Side-chain changes in a minibinder against a Bacillales CDI immunity protein

A surface that mixes acidic side chains, polar loops and exposed hydrophobic groups poses a chemical problem: a binder must cover the nonpolar parts while replacing the water it strips from the polar ones. The target here, a CDI immunity protein domain-containing protein from Bacillales, presents such a surface to a 71-residue minibinder.

Target sequence: MLIDKQPVIQDFFSFLKSDLLDVLECLSNGEPWQDHMMGYELPEHSEENEFKEGIMIFINTSSYNEIIMKSTDFYDCLKEICVEFIGENPEQKDQVNLLIDKIKVVLNL

Starting binder sequence: NNRYFYIMRQIAKDIGEILEGYDPDEKFDIDVIPIDPEEGDYLVYAYFITKDGKRRVLEYNAKTKEERLIQ

A model of the two together, with the target as the first chain:
């Protein structure tokens, strides 16, 4: 569950919600995404060897923080925030669920 | 574009490390202004976030790595 994760992970997914549809679209296409303060890199797009082992996420709050997540953990956290987003935006349920299904394939899960 | 994302992530990291050095407890935000993207030339403004809004505290040139602390 997201509440049991490291602070950097909790912050990343909490802040991701305001851009969720854009992020889901990028993920569903196997593309990176970033704004000025946070983002992710998929292992096939990383030029750094240590980042090829999973999905790199980063976020600035009061300091720069980054971590590499297992794809299964990333996807589980993403689904949790999508459930929360759908609860707040029920008209988006079908679009979000479609994108989540595509992302599962992109991440090989 | 991989070069764009690499530059943007490096900017985020540079600003986070600089501002942590000045005040590790303050949350911040940045604006990235393209000057000449083909030459990697971006001007970055950084702000501490306060209850009254945001206050500009840093000007940073992403190409030259020059930083100017405001105040």
């Amino acid at each position: 569950m997201l509440i049991d994760k490291q602070p950097v992970i909790q912050d990343f997914f909490s802040f991701l919600k305001s851009d969720l549809l854009d992020v889901l679209e990028c993920l569903s296409n196997g593309e990176p995404w970033q704004d000025h303060m946070m983002g992710y890199e998929l292992p096939e797009h990383s030029e750094e060897n240590e980042f090829k082992e999973g999905i790199m996420i980063f976020i600035n709050t009061s300091s720069y923080n980054e971590i590499i997540m297992k794809s299964t953990d990333f996807y589980d956290c993403l689904k949790e925030i999508c459930v929360e987003f759908i609860g707040e935006n029920p008209e988006q349920k079908d679009q979000v669920n479609l994108l989540i299904d595509k992302i599962k394939v992109v991440l090989n899960l | 574009n991989n070069r764009y994302f690499y530059i943007m992530r490096q900017i985020a990291k540079d600003i986070g490390e600089i501002l942590e050095g000045y005040d590790p407890d303050e949350k911040f935000d940045i604006d990235v202004i393209p000057i000449d993207p083909e030459e990697g030339d971006y001007l970055v403004y950084a702000y501490f976030i306060t209850k009254d809004g945001k206050r500009r505290v840093l000007e940073y040139n992403a190409k030259t790595k020059e930083e100017r602390l405001i105040q």

All structures and all effects of mutation come from computation, not measurement. Mutations always refer to the binder, and each design is built from and compared with the best design so far.

The first design combines P24N, K27L and F28K. In the starting binder, loop residue Pro24 makes a backbone hydrogen bond to target Ser62. On the first strand, Lys27 touches target Thr61, while Phe28 pairs backbones with that threonine and lies against target Met37 and Asn60 to Ser62. Bearing these mutations, the binder is predicted to bind less strongly, and the start is retained. No reliable pose emerges. Phe28 may anchor this arrangement, but its effect is not isolated.

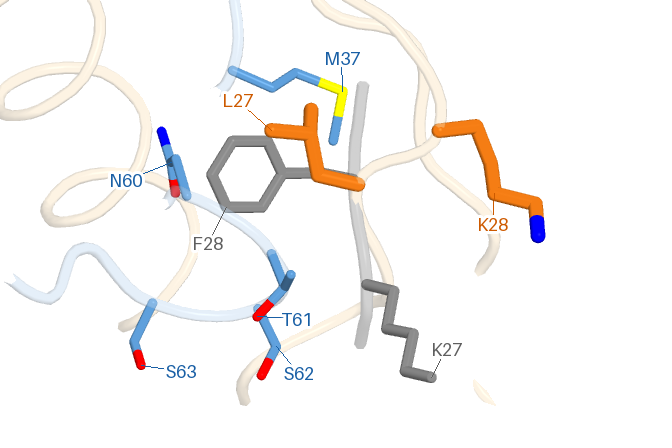
F28K and K27L near target Met37 and Asn60 to Ser63, with old side chains gray, new ones orange and target residues blue. Each close-up shows one of several predicted models, with close polar atoms joined by dashes; only those that persist from model to model count as bonds in the text.

The next design places D25V, K27I and I30R on the first strand. Asp25 grazes target Ser62, Lys27 touches target Thr61, and Ile30 rests on target His36 and Met37. With these changes, the starting design is far outperformed in predicted binding, and all three are carried forward. Arg30 lies against target His36 and hydrogen-bonds to target Gln34 and the Asp35 backbone. Ile27 makes a backbone hydrogen bond to target His36 and touches Asn60, while Val25 has no steady partner. The new bonds plausibly outweigh the backbone bonds lost at binder Met8 and Pro24.

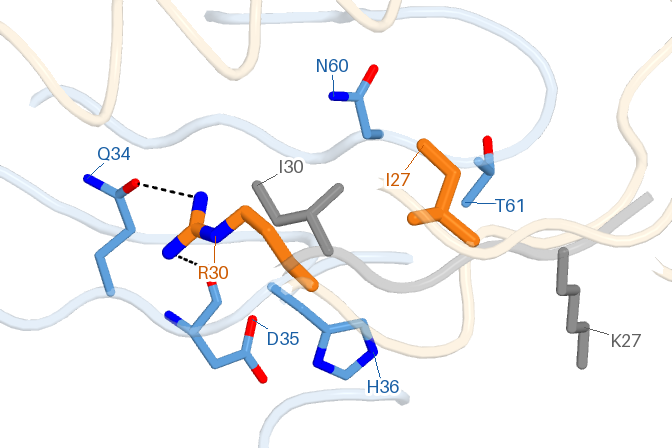
I30R and K27I in superposed binders, near target Gln34, Asp35, His36 and Asn60.

R3V, Y6E and K13I alter the first helix, where Arg3 makes a backbone hydrogen bond to target Glu47, Tyr6 covers target Glu47 and Glu48, and Lys13 leans on target Tyr64. With these installed, the binder is expected to prove far inferior. It cannot be placed with confidence, although a glutamate facing two target glutamates suggests charge repulsion.

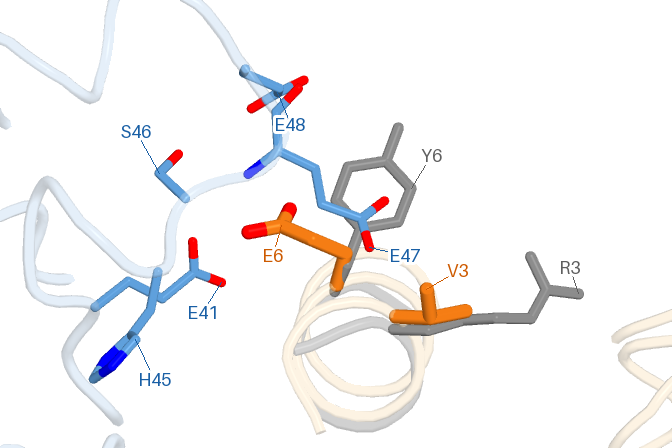
Y6E and R3V in superposed binders, near target Glu41, Glu47 and Glu48.

F5L, P24D and D29E come next. Helix residue Phe5 sits against target Pro32, Trp33 and Gln34, Pro24 touches target Ser62, and Asp29 brushes target His36. Carrying these mutations, the binder is predicted to bind much less strongly, and its pose is uncertain. Leucine may fit poorly where a flat ring sat, and Asp24 adds negative charge toward an acidic target.

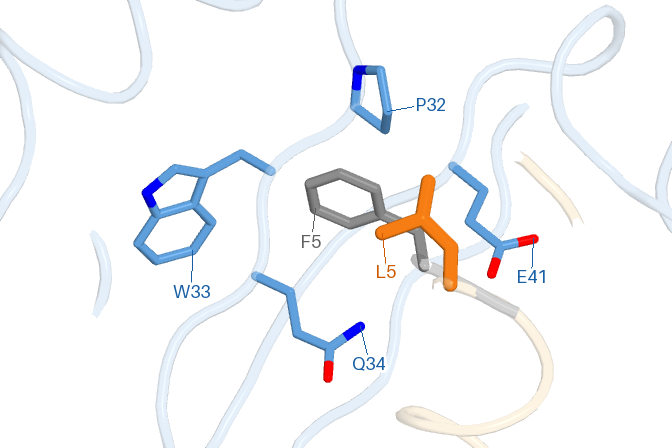
F5L beside target Pro32, Trp33 and Gln34.

Another design joins F5L to N2E and K13R. Besides the Phe5 contacts, this involves the hydrogen bond from Asn2 to the backbone of target His45 and the packing of Lys13 against target Tyr64. The best design so far remains much the better binder in the prediction. No dependable pose results, so the lost ring and the added acid are only candidate causes.

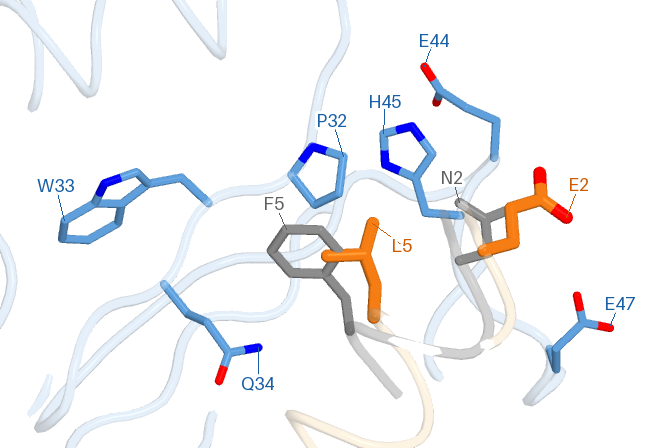
F5L and N2E near target Pro32, Trp33, Glu44 and His45.

R3N, R9L and R30E replace three arginines. Arg3 bonds to target Glu47, and Arg30 to target Gln34 and Asp35. Helix residue Arg9 lies across target Phe51, Met56 and Phe58 and forms salt bridges with Glu41, Glu48 and Glu66. With these mutations installed, modelled binding is far weaker, and no clear pose forms. Removing so much positive charge probably costs attraction to the acidic surface.

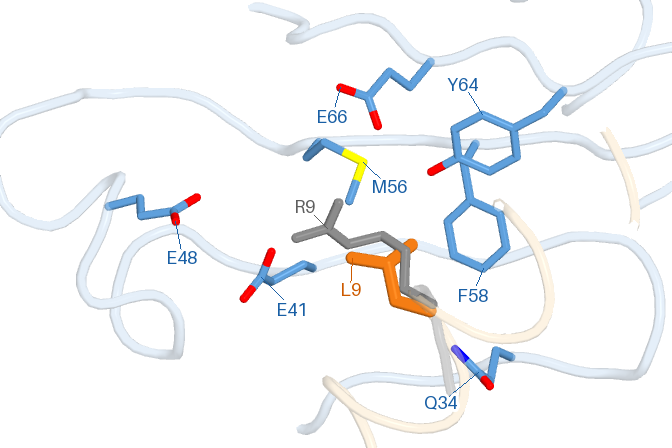
R9L among target Glu41, Glu48, Met56, Phe58 and Glu66.

F5L and R30I change the ring on target Pro32 to Gln34 and the arginine on target Gln34 to His36. Bearing this pair, the binder is predicted to bind far less strongly. Leu5 keeps target Pro32 and Gln34 but loses Trp33, and Ile30 meets target His36 and Met37 without hydrogen bonds. Both losses likely matter, despite a new backbone pairing between binder Ile27 and target Thr61.

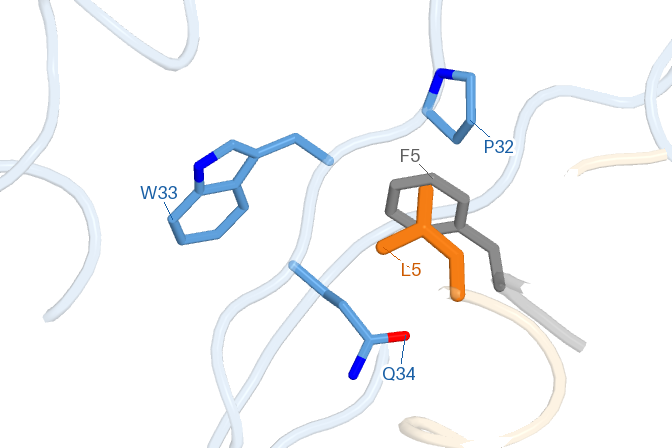
F5L with target Pro32, Trp33 and Gln34.

I27L and R30M alter the strand, where Ile27 contacts target His36 and Asn60 and Arg30 bonds to target Gln34 and Asp35. If both are made, the best design so far stays the better predicted binder. Leu27 reproduces the isoleucine's contacts, whereas Met30 keeps only the packing against target His36. This points to arginine's hydrogen-bonding tip, which a long nonpolar chain cannot replace.

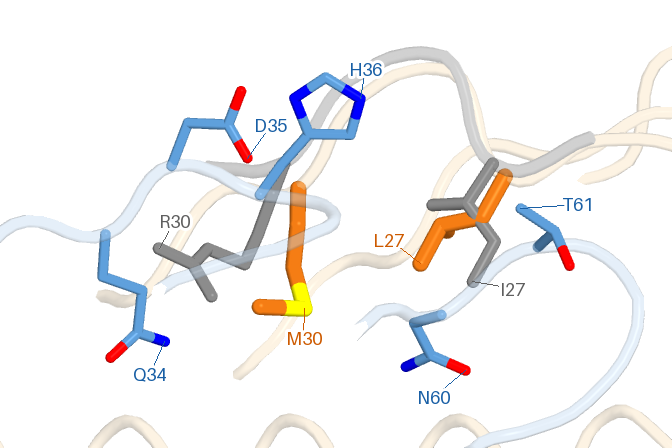
I27L and R30M near target Gln34, Asp35, His36 and Asn60.

R9Q, E20D and R30G affect the salt-bridging Arg9, helix residue Glu20 against target Ser63, and Arg30 on the target's Gln34 loop. With these installed, the binder is expected to be far inferior, and its placement is unresolved. Glutamine cannot form salt bridges and glycine has no side chain, so either could explain the decline.

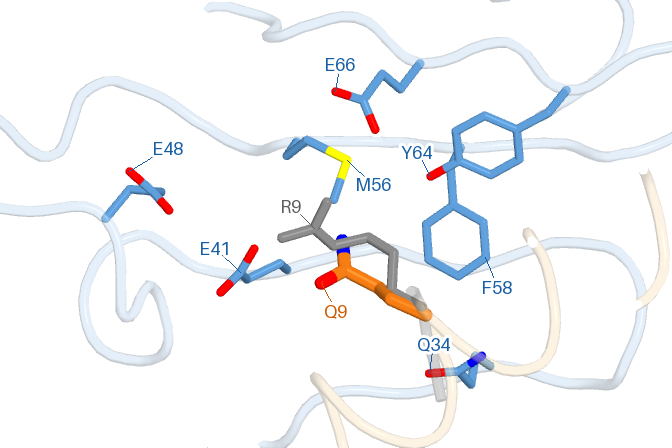
R9Q among target Glu41, Glu48, Phe58 and Glu66.

N2Y and D29N replace Asn2, bonded to the target His45 backbone, and Asp29, at the edge of target His36. Bearing them, the binder has about the same predicted strength, and neither is kept. Tyr2 hydrogen-bonds to target His45 and lies against it and Pro32, while Asn29 stays marginal. One set of helix-tip contacts apparently substitutes for another.

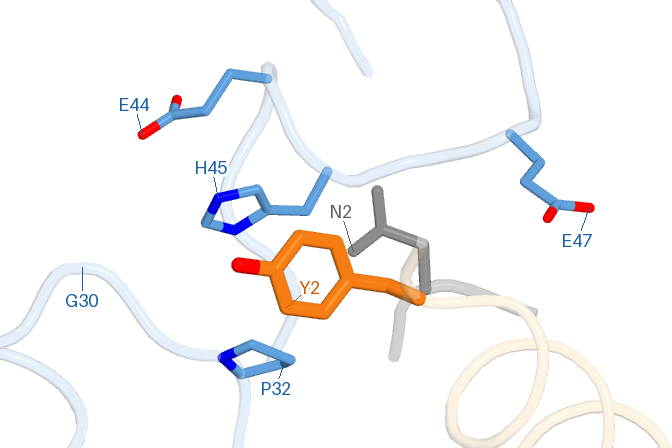
N2Y near target Pro32, Glu44 and His45.

Y6L, E20A and R30K change Tyr6 on target Glu47 and Glu48, Glu20 on target Ser63, and Arg30 on target Gln34 to His36. Against this design, the best design so far is computed to bind much more strongly. Leu6 reaches only target Glu47, Ala20 has no stable contact, and Lys30 touches target His36 without arginine's hydrogen bonds. Positive charge alone seems insufficient at position 30, though the other losses may contribute.

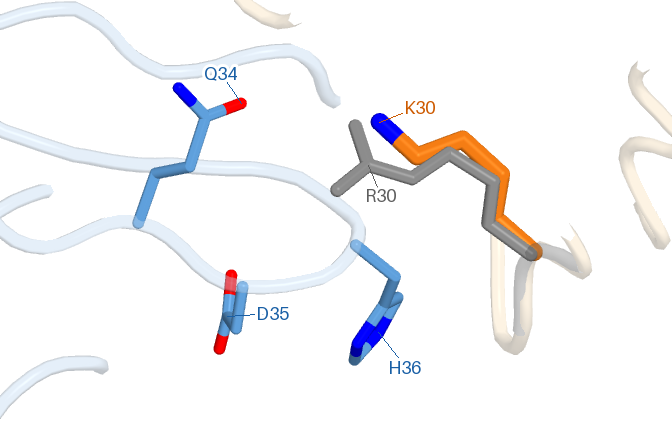
R30K beside target Gln34, Asp35 and His36.

P24N and F28K now return with D31E. Pro24 touches target Ser62, Phe28 by now only grazes target His36, and strand residue Asp31 has no steady partner. With these installed, the binder is predicted to be superior, and it becomes the best design so far. Asn24 hydrogen-bonds to the target Thr61 backbone, while Lys28 and Glu31 gain no contacts. An amide can donate a bond that proline cannot, which may explain the gain. Phe28 is probably dispensable here because it no longer makes its original contacts.

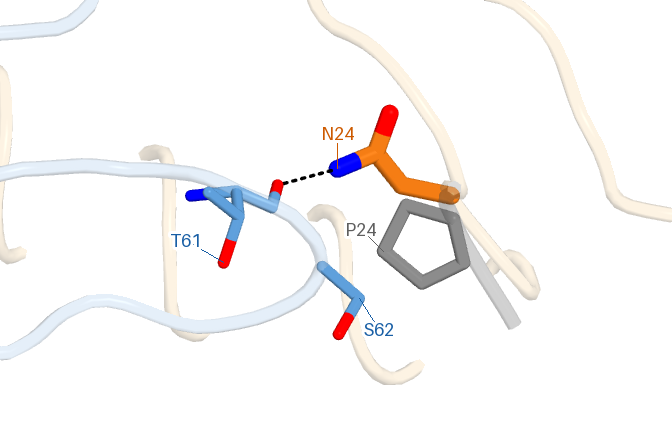
P24N beside target Thr61 and Ser62.

E20D and V25E modify two peripheral residues, Glu20 near target Ser62 and Ser63, and Val25 near target Thr61 and Ser62. Bearing both, the binder is predicted to bind less strongly. The new side chains remain peripheral, and binder Asn24 even gains a bond to the target Ser62 backbone. The contacts do not explain this result.

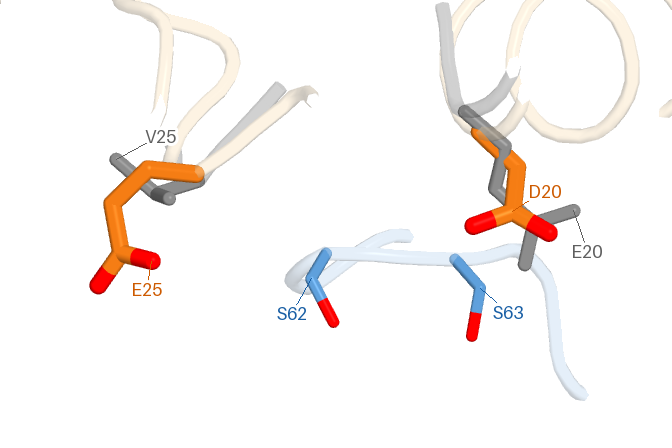
V25E and E20D near target Ser62 and Ser63.

N24S and R30H replace Asn24, bonded to the target Thr61 backbone, and Arg30, bonded to target Gln34 and Asp35. With this pair installed, the binder is expected to bind far more weakly. Ser24 only grazes target Ser62, and His30 rests on target His36 without hydrogen bonds. Binder Met8 and Ile27 gain backbone bonds to the target, but binder Asn2 and Tyr6 lose their packing. The shorter side chains probably cannot reach the partners that asparagine and arginine engage.

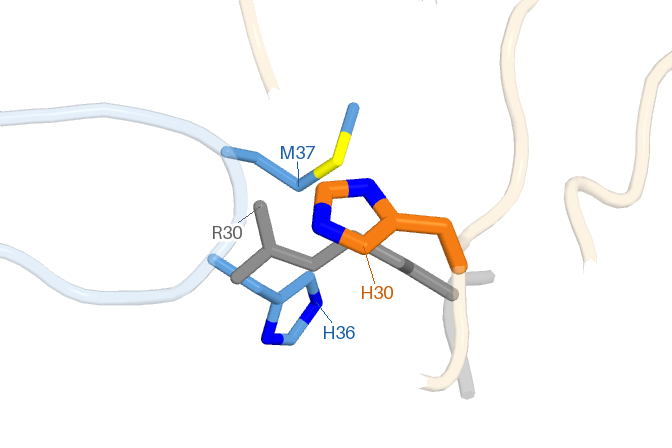
R30H in superposed binders, near target His36 and Met37.

D14E, in the first helix, and R55E, in the third strand, replace residues with no steady target contact. Once both are made, the best design so far is outperformed in predicted binding, and the pair is carried forward. Neither glutamate engages the target, so the contacts offer no explanation.

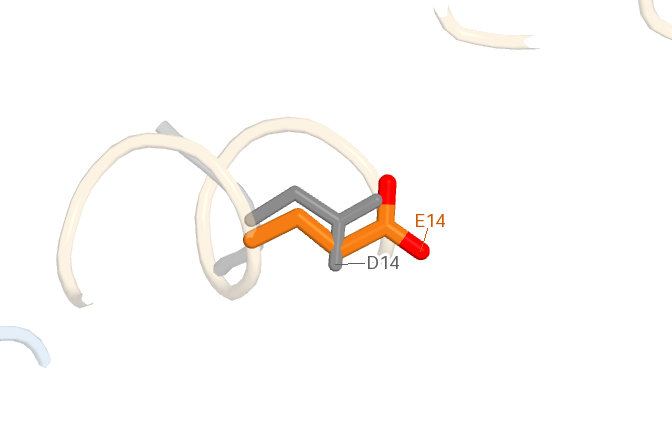
D14E, with no target residue close enough to be drawn.

N1S accompanies F5L and R30I in the next design. Terminal Asn1 has no stable partner, while Phe5 and Arg30 together span target Pro32 to His36. With these installed, the binder is expected to prove far inferior. No trustworthy pose emerges, but the earlier result for F5L with R30I suggests that this pair is responsible.

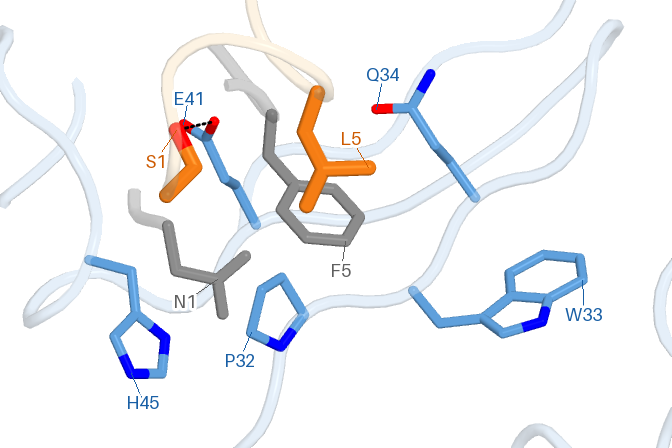
F5L and N1S near target Pro32, Trp33, Gln34 and His45.

A12F, K13F and E20H put rings along the first helix. Ala12 makes a backbone hydrogen bond to target Asn60, Lys13 leans on target Tyr64, and Glu20 skims target Ser62 and Ser63. Bearing these mutations, the binder is predicted to bind far less strongly and has no well-defined pose. Crowding is a plausible cause, especially where alanine lets the helix approach closely.

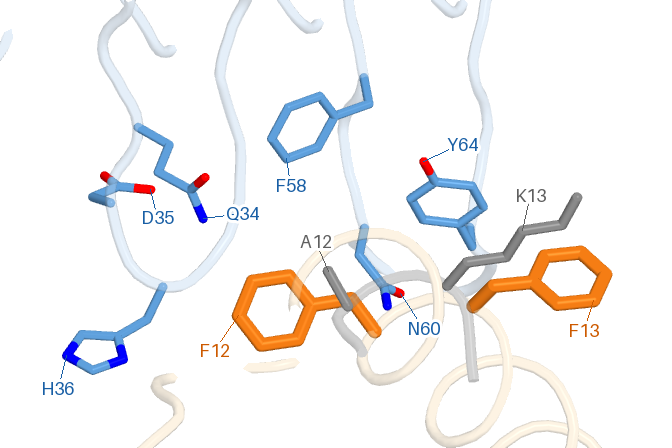
A12F and K13F near target Phe58, Asn60 and Tyr64.

Q10Y, K13I and E20F alter the same helix, where Gln10 brushes target Glu50, Lys13 rests on target Tyr64, and Glu20 borders target Ser62 and Ser63. The best design so far remains much the stronger predicted binder. Tyr10 finds no steady partner, Ile13 still touches target Tyr64, and Phe20 covers target Asn60 to Ser63. Binder Arg9 gains bonds to target Gln34 and Tyr64 but stops packing against Glu41. That shift, or the loss of the lysine's charge, may outweigh the added contact.

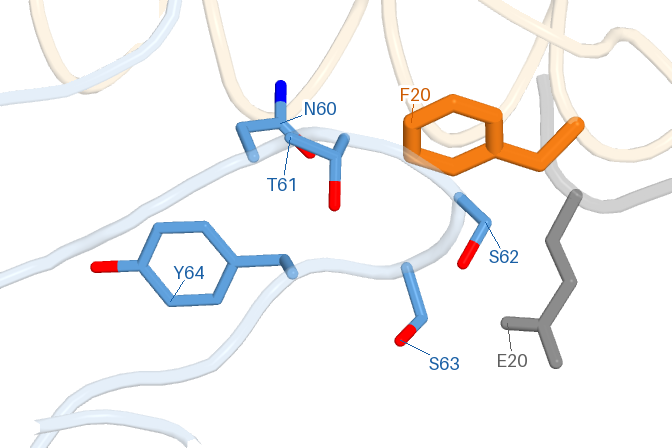
E20F beside target Asn60 to Tyr64.

The best design overall carries D14E, P24N, D25V, K27I, F28K, I30R, D31E and R55E. It has a confidently modelled interface and is predicted to bind far more strongly than the start.

Final binder sequence: NNRYFYIMRQIAKEIGEILEGYDNVEIKDREVIPIDPEEGDYLVYAYFITKDGKERVLEYNAKTKEERLIQ

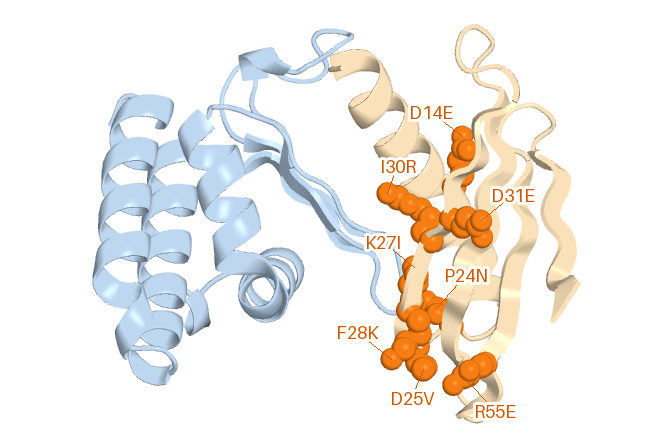
The final complex, with the target pale blue, the binder pale orange and side chains that differ from the start as orange spheres.

On the binder's helix, the predictions favor an aromatic Phe5 against target Pro32 to Gln34, Tyr6 over target Glu47 and Glu48, and Arg9 lying across target Met56 and Phe58 while pairing with Glu41, Glu50 and Glu66. They also favor a small Ala12 by target Asn60 and Lys13 on target Tyr64. Along the loop and strand, they favor a hydrogen-bonding Asn24 at target Thr61, a nonpolar Ile27 by target His36 and Asn60, and, most consistently, Arg30 bonding to target Gln34 and Asp35.

The predictions disfavor replacing Arg9 or Arg30, leucine at binder position 5, an acid at position 6 and bulky rings at positions 12 and 13. Because every mutation comes with others, these preferences remain inferences. Together they suggest that this target rewards well-placed hydrogen-bond donors and matched charges more than added hydrophobic bulk.